Our starting design was a 74-residue helical minibinder, modelled with its second and fourth helices lying against an acetyltransferase from Bacillales. Everything I say about structure and binding comes from computed predictions, not measurements.

The target: MDCILFGSGGHAKVVIDILQAMGTRVIGFMDDYREEDHWRGIPNLGNLKQANEIILNYPQANFLVAIGDNEIRQHIARLLERSGAKFHTAVHPSASIGSDVTIGAGSVLMPGTIVNADSRIGEHCIVNTGGTVDHDCSLGNFVHLSPGVHLAGNVEIDDLSHIGTGASAIPGIRIGSRTIVGAGAVVIRSLPNRVTAVGCPAKIIDINNMNEE

The starting binder: RTLEEALRAARSAEEAFEILYAFLDNIENVEEGREFRRALERFLREEGPGYSAASRRAMERMMRSVEYEINFLQ

Modelled complex:
Amino acid sequence: MDCILFGSGGHAKVVIDILQAMGTRVIGFMDDYREEDHWRGIPNLGNLKQANEIILNYPQANFLVAIGDNEIRQHIARLLERSGAKFHTAVHPSASIGSDVTIGAGSVLMPGTIVNADSRIGEHCIVNTGGTVDHDCSLGNFVHLSPGVHLAGNVEIDDLSHIGTGASAIPGIRIGSRTIVGAGAVVIRSLPNRVTAVGCPAKIIDINNMNEE
Amino acid sequence: RTLEEALRAARSAEEAFEILYAFLDNIENVEEGREFRRALERFLREEGPGYSAASRRAMERMMRSVEYEINFLQ
Repeated sequence: MDCILFGSGGHAKVVIDILQAMGTRVIGFMDDYREEDHWRGIPNLGNLKQANEIILNYPQANFLVAIGDNEIRQHIARLLERSGAKFHTAVHPSASIGSDVTIGAGSVLMPGTIVNADSRIGEHCIVNTGGTVDHDCSLGNFVHLSPGVHLAGNVEIDDLSHIGTGASAIPGIRIGSRTIVGAGAVVIRSLPNRVTAVGCPAKIIDINNMNEE
Repeated sequence: RTLEEALRAARSAEEAFEILYAFLDNIENVEEGREFRRALERFLREEGPGYSAASRRAMERMMRSVEYEINFLQ
């Protein structure tokens, strides 16, 4: 299956390397802010104004939104889906994937990642370099585990949450939606939606004004 | 009702964000996208200083999202 990227920034560089290691052909990229005809040997297919045309011209290609920011990634994915896009899952060959793991469309598992048995990873997630997801974890959609994040067993993380570089979570905790865990934080208690928590142990330092249900 | 009218009626920061996301998700044409952008820009300028850093970054992300939406709809 051929792949088209959206985005041409730092995250997209790594995604290209993953797709190439998988033997997946990257036939082009889209970006609304880059005008060069090529980037890293990949043809520029155009921007979102041309999304319908590009999707019609490449009906056999899947898309991958190579944008690190969760909410921007979600918005772009929705726009492409409205034009009929299907999404590609990228798993680096060095990733260790346990039995009965599911990984949603559009998600990226970086080099050196581990996802253990019975874990579920939703759509458009990023499990970044060296991150580990132990047994029976559940990640929602558009979750980003930054490099070196370690989740113990039975951890749940809801949609759009971002777990900062080197952070960890003990078994059985739940992190709500749109929650930010700071770099190096150690989460020993469940966190509600829409908060920012930092430190060891992690403590809530901010309530993002979107944390009510 | 307009985004500006809805935001004026909001009684909390949480309600304001619910309104912003609802309007963003329902943009159907370029004109609506541009109206959203203008209203959000004004809101961020006038009300933004009273919001947390995380909330201001969220509004800035919405600004970027609506630019993508306008481009998509053109």

The binder's second helix reached the target's E71, R178 and C-terminal tail around N209. Its fourth helix ran along the target helix bearing I72, H75 and L79.

We began with Y to E at position 21 and E to R at position 69. Y21 had hydrogen-bonded to the target's E71 and R178, while E69 engaged its H75 and R82. With these swapped in, the binder ended up far weaker in the prediction, and no reliable pose emerged. Each new charge may have faced a like charge, at target E71 and R82 respectively.

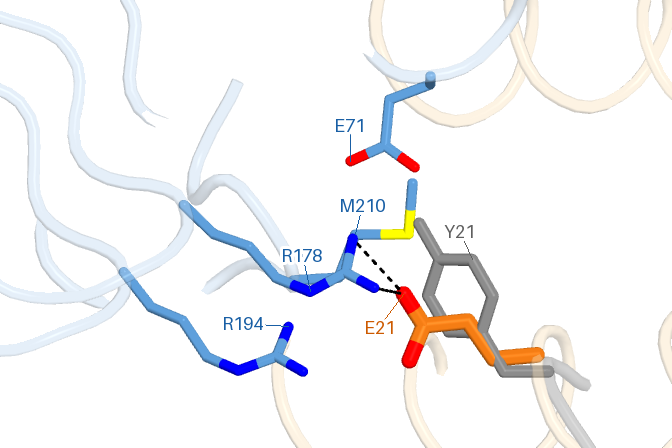
Y to E at position 21 near target E71, R178 and M210, with the old side chain gray, the new one orange and target residues blue. In every panel, a dashed line is a polar contact in that particular model; some don't hold up in repeat predictions, and the text doesn't count them.

Next came S to G at position 55, where the serine had hydrogen-bonded to the target's N209. For this mutant, predicted association was favored over the starting design, so the edit stayed. Glycine only grazed N209. The contacts don't explain the gain, though the target's tail may have welcomed the room.

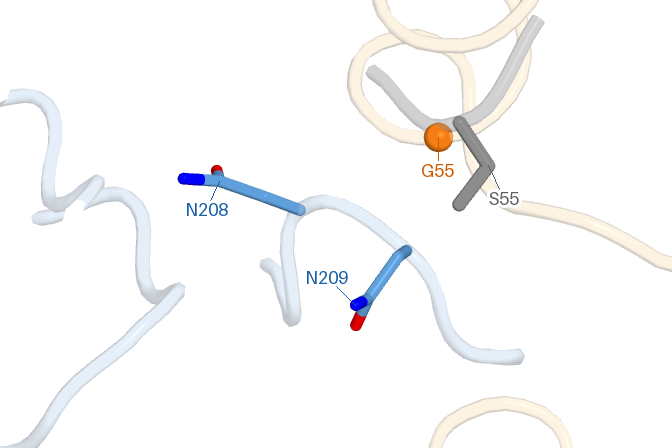
S to G at position 55, beside target N208 and N209.

Then we had Y to F at position 51, S to Q at position 65 and F to Y at position 72. The old residues had rested on the target's N209, H75 and the patch around L79, respectively. Judged against the best design so far, the modelled hold was far looser. Y72 gained a hydrogen bond to target S83, but F51 made little contact, Q65 lost a backbone hydrogen bond to H75, and links to target R178 and R78 disappeared. No single edit could be blamed.

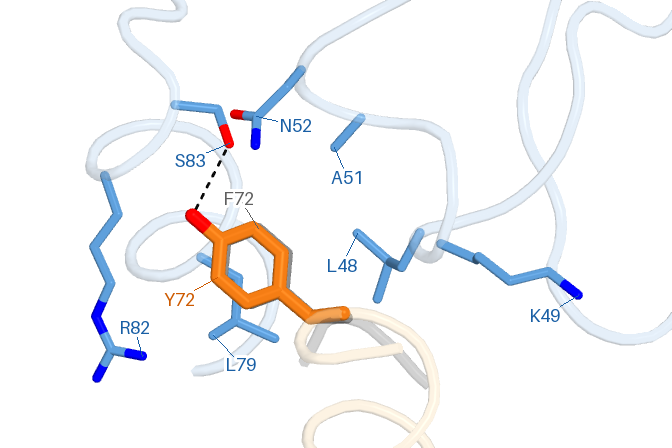
F to Y at position 72, among target L48, A51, L79, R82 and S83.

Another mutant paired S to T at position 52 with S to Q at position 65. S52 had hydrogen-bonded to the target's D206 and M210, and S65 to its H75. Relative to the best design so far, this was predicted to bind far worse, with no dependable pose. Both edits enlarged a serine, perhaps crowding a close fit.

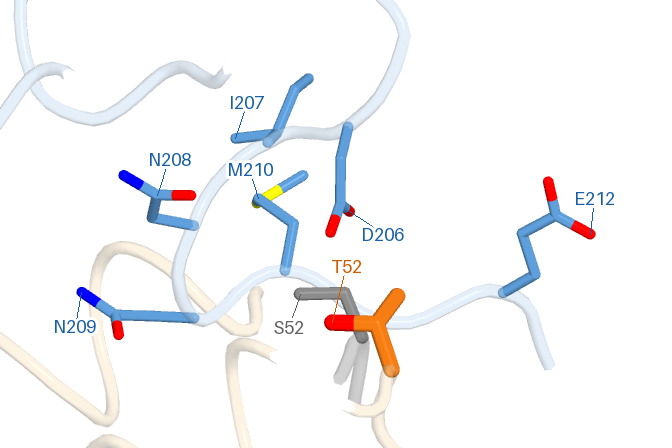
S to T at position 52, along the target's tail from D206 to E212.

We then tried R to Y at position 64. The arginine had formed a salt bridge with target D69 and leaned on I72. The swap left a weaker binder, as computed. Tyrosine kept the I72 contact without the bridge. Its ring may have fitted poorly, but the contacts didn't settle the cause.

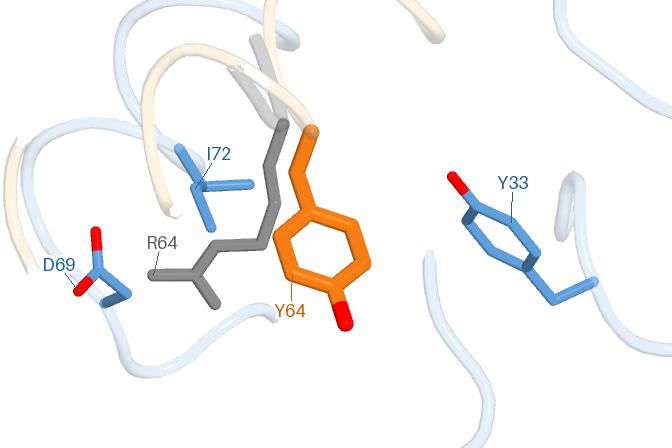
R to Y at position 64, near target Y33, D69 and I72.

The next mutant carried E to N at position 14, A to N at position 54 and R to I at position 64. E14 had no lasting partner, A54 brushed target T196 and D206, and R64 met D69 and I72. Here, predicted association was favored over the best design so far, and all three edits were kept. N14 brushed target R194, N54 hydrogen-bonded to T196, and I64 lay against I72. The credit couldn't be divided, but the arginine's salt bridge was evidently dispensable in this combination.

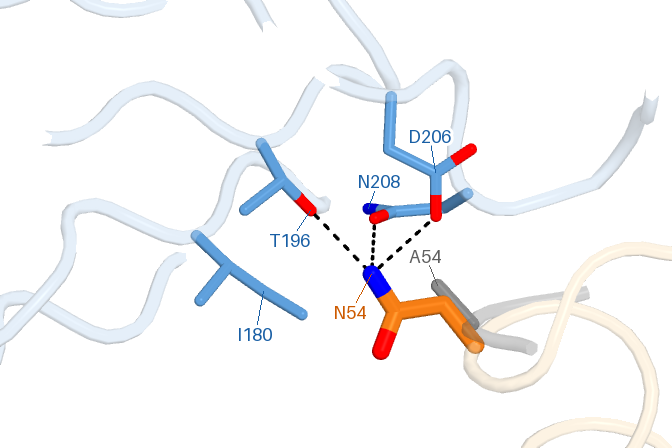
A to N at position 54, near target I180, T196, D206 and N208.

Then came Y to Q at position 68. This tyrosine had nestled among the target's F6, D32, Y33, L48, I72 and I76. Against the best design so far, the computed grip was far looser, and the binder found no convincing pose. A polar glutamine presumably couldn't fill that largely hydrophobic pocket as the ring had.

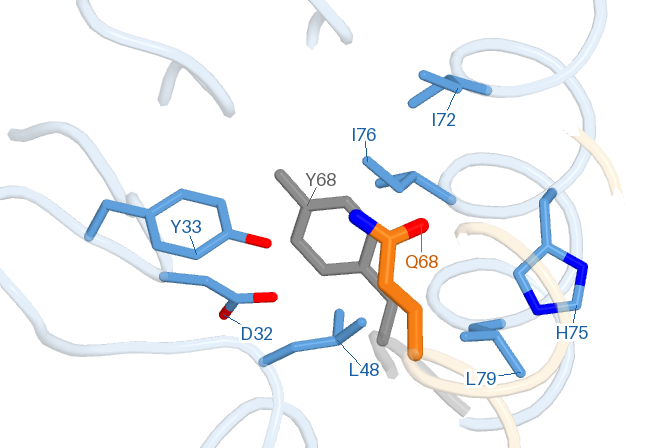
Y to Q at position 68, among target Y33, L48, I72 and I76.

At the binder's tip, we tried N to K at position 71 and Q to W at position 74. N71 had hydrogen-bonded to target D32, and Q74 lay against K49. The mutant was expected to bind far worse than the best design so far, and its placement was uncertain. Lysine might have been repelled by K49, or tryptophan too bulky.

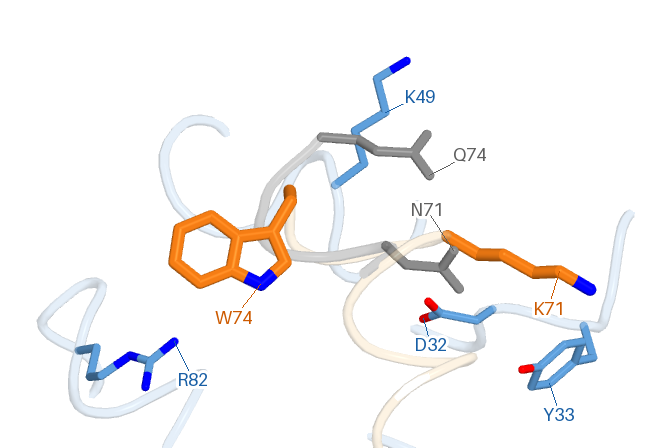
N to K at position 71 and Q to W at position 74, laid onto the earlier design's pose near target D32 and K49.

We moved to E to D at position 18 and F to Y at position 72. E18 had made a salt bridge with target R194, while F72 covered A51, L79 and R82. Together they produced a stronger predicted binder, and both were carried forward. D18 kept the bridge, Y72 added target L48 and a hydrogen bond to S83, and the binder's N14 gained a backbone hydrogen bond to R194. Either edit might have helped, and the tyrosine alone probably hadn't caused the earlier drop.

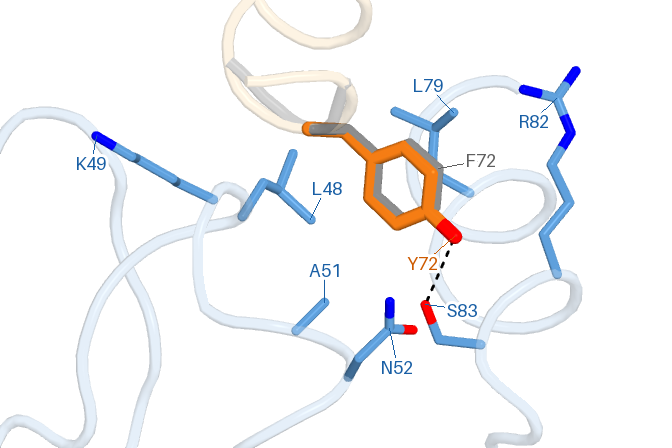
F to Y at position 72, facing target L48, L79, R82 and S83.

Next were I to A at position 19, Y to F at position 51 and E to S at position 69. I19 had no regular target contact, Y51 rested on target N209, and E69 engaged H75 and R82. Modelled association was favored over the best design so far, so these edits stayed. A19 remained clear of the target, F51 reached M210 as well as N209, and S69 kept the H75 hydrogen bond without the R82 salt bridge. The binder's N14 and S52 also gained contacts with the tail, suggesting a snugger fit there, though no edit was isolated.

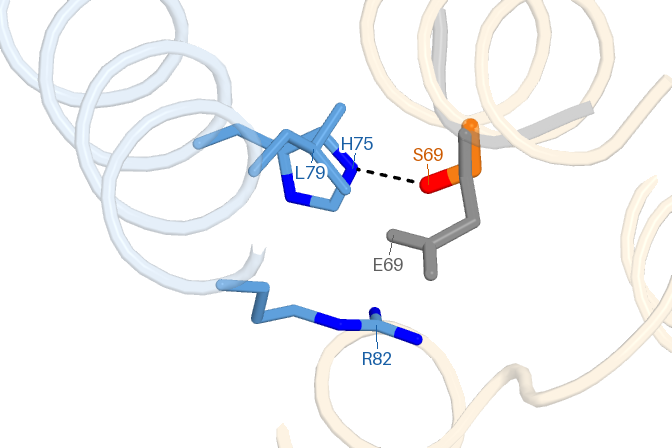
E to S at position 69, near target H75, L79 and R82.

We then tested Y to T at position 21, where the tyrosine had both touched and hydrogen-bonded to target E71 and R178. Compared with the best design so far, the predicted hold was looser. Threonine found no consistent partner, probably because it was too short to reach either residue.

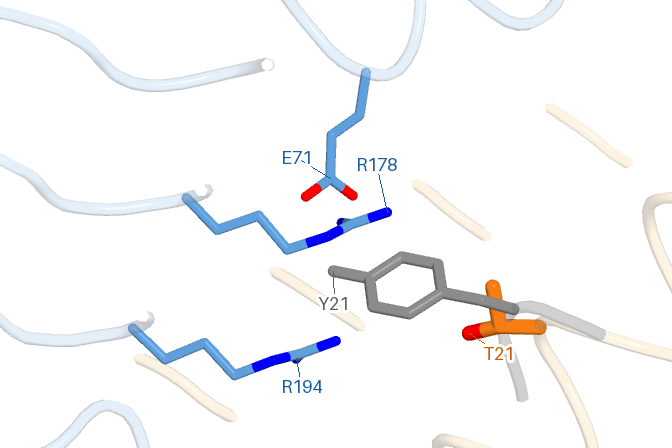
Y to T at position 21, near target E71, R178 and R194.

Then we had F to R at position 51, whose ring had lain across target N209 and M210. Relative to the best design so far, the prediction was for worse binding. Arginine made no lasting contact, and the binder's S52 lost its hydrogen bond to target D206. An aromatic ring likely supported the tail better than a flexible, charged chain.

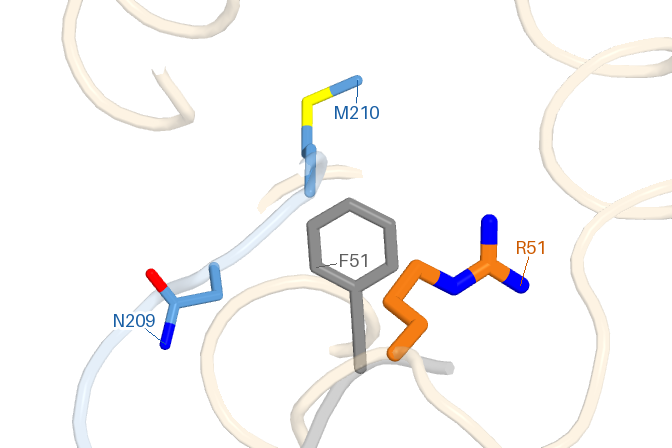
F to R at position 51, beside target N209 and M210.

Another mutant combined D to E at position 25, N to V at position 54 and Y to F at position 72. D25 had paired with target R78, N54 hydrogen-bonded to T196, and Y72 to S83. In the model, the binder ended up binding much like the best design so far, which we retained. E25 kept the salt bridge, V54 rested on target D206, and F72 preserved the ring's packing. The two lost hydrogen bonds apparently mattered little, unless the edits offset one another.

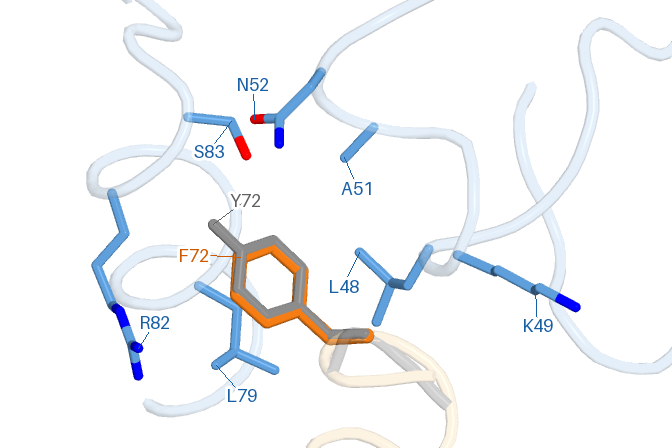
Y to F at position 72, among target L48, A51, L79, R82 and S83.

Next came S to H at position 52, G to S at position 55 and S to L at position 69. S52 had hydrogen-bonded to target D206 and N209, G55 skimmed those same residues, and S69 hydrogen-bonded to H75. Computed association was strongly disfavored relative to the best design so far. H52 and S55 now met target I207, S55 also bonded to N208, and L69 traded H75 for L79. With the binder's N14 and F17 losing tail contacts too, the added bulk may have displaced the tail.

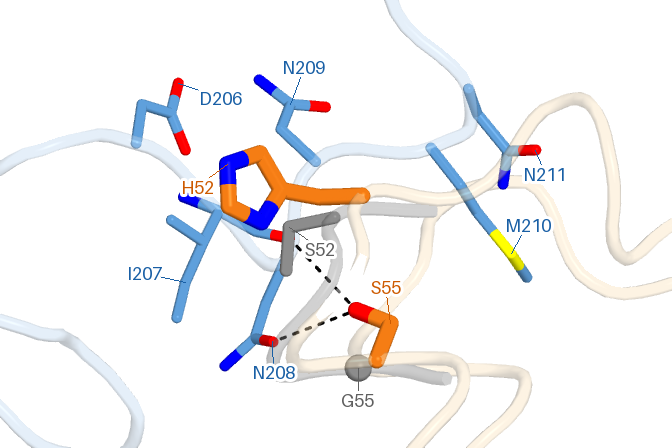
S to H at position 52 and G to S at position 55, along target D206 to N211.

We also tried N to Q at position 71, where asparagine had hydrogen-bonded to target D32. The predicted hold was neither firmer nor looser than that of the best design so far, so asparagine stayed. Glutamine only brushed target D32, L48 and K49, suggesting that the hydrogen bond contributed little.

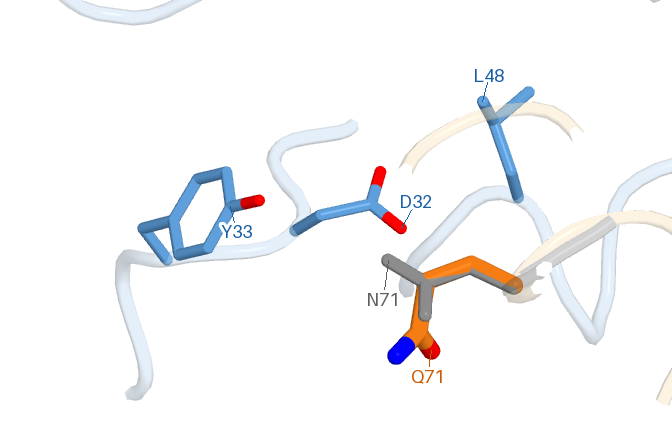
N to Q at position 71, near target D32, Y33 and L48.

The overall best was the mutant that introduced A19, F51 and S69, on top of N14, D18, N54, G55, I64 and Y72. It was predicted to bind far better than the start, with a confidently modelled interface.

Its sequence: RTLEEALRAARSANEAFDALYAFLDNIENVEEGREFRRALERFLREEGPGFSANGRRAMERMMISVEYSINYLQ

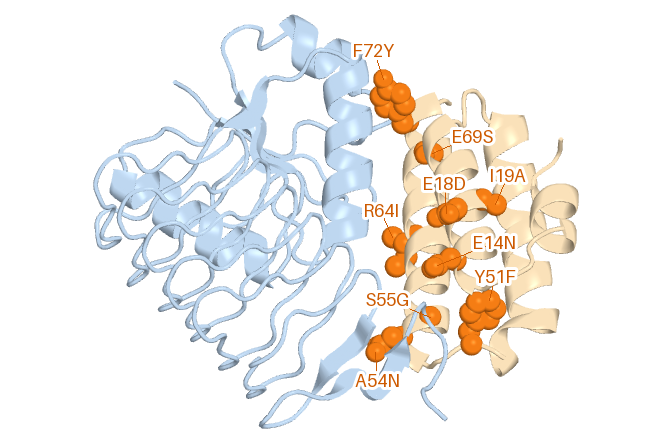
The final complex, with the target pale blue, the binder pale orange and side chains that differ from the start as orange spheres.

So what did this target want? The predictions favored aromatic side chains on the binder: Y68 in the pocket by target L48 and I76, Y21 reaching E71 and R178, F51 against N209 and M210, and either ring at binder position 72 over L79. They favored glycine at binder position 55 and, less certainly, serines at 52, 65 and 69, with acids at 18 and 25 facing target R194 and R78. Binder position 71 accepted either amide.

They argued against replacing the rings at binder positions 21, 51 and 68 with polar, nonaromatic side chains, and against tyrosine at 64. Judging from combined edits, they also disfavored crowding the target's tail or placing like charges face to face.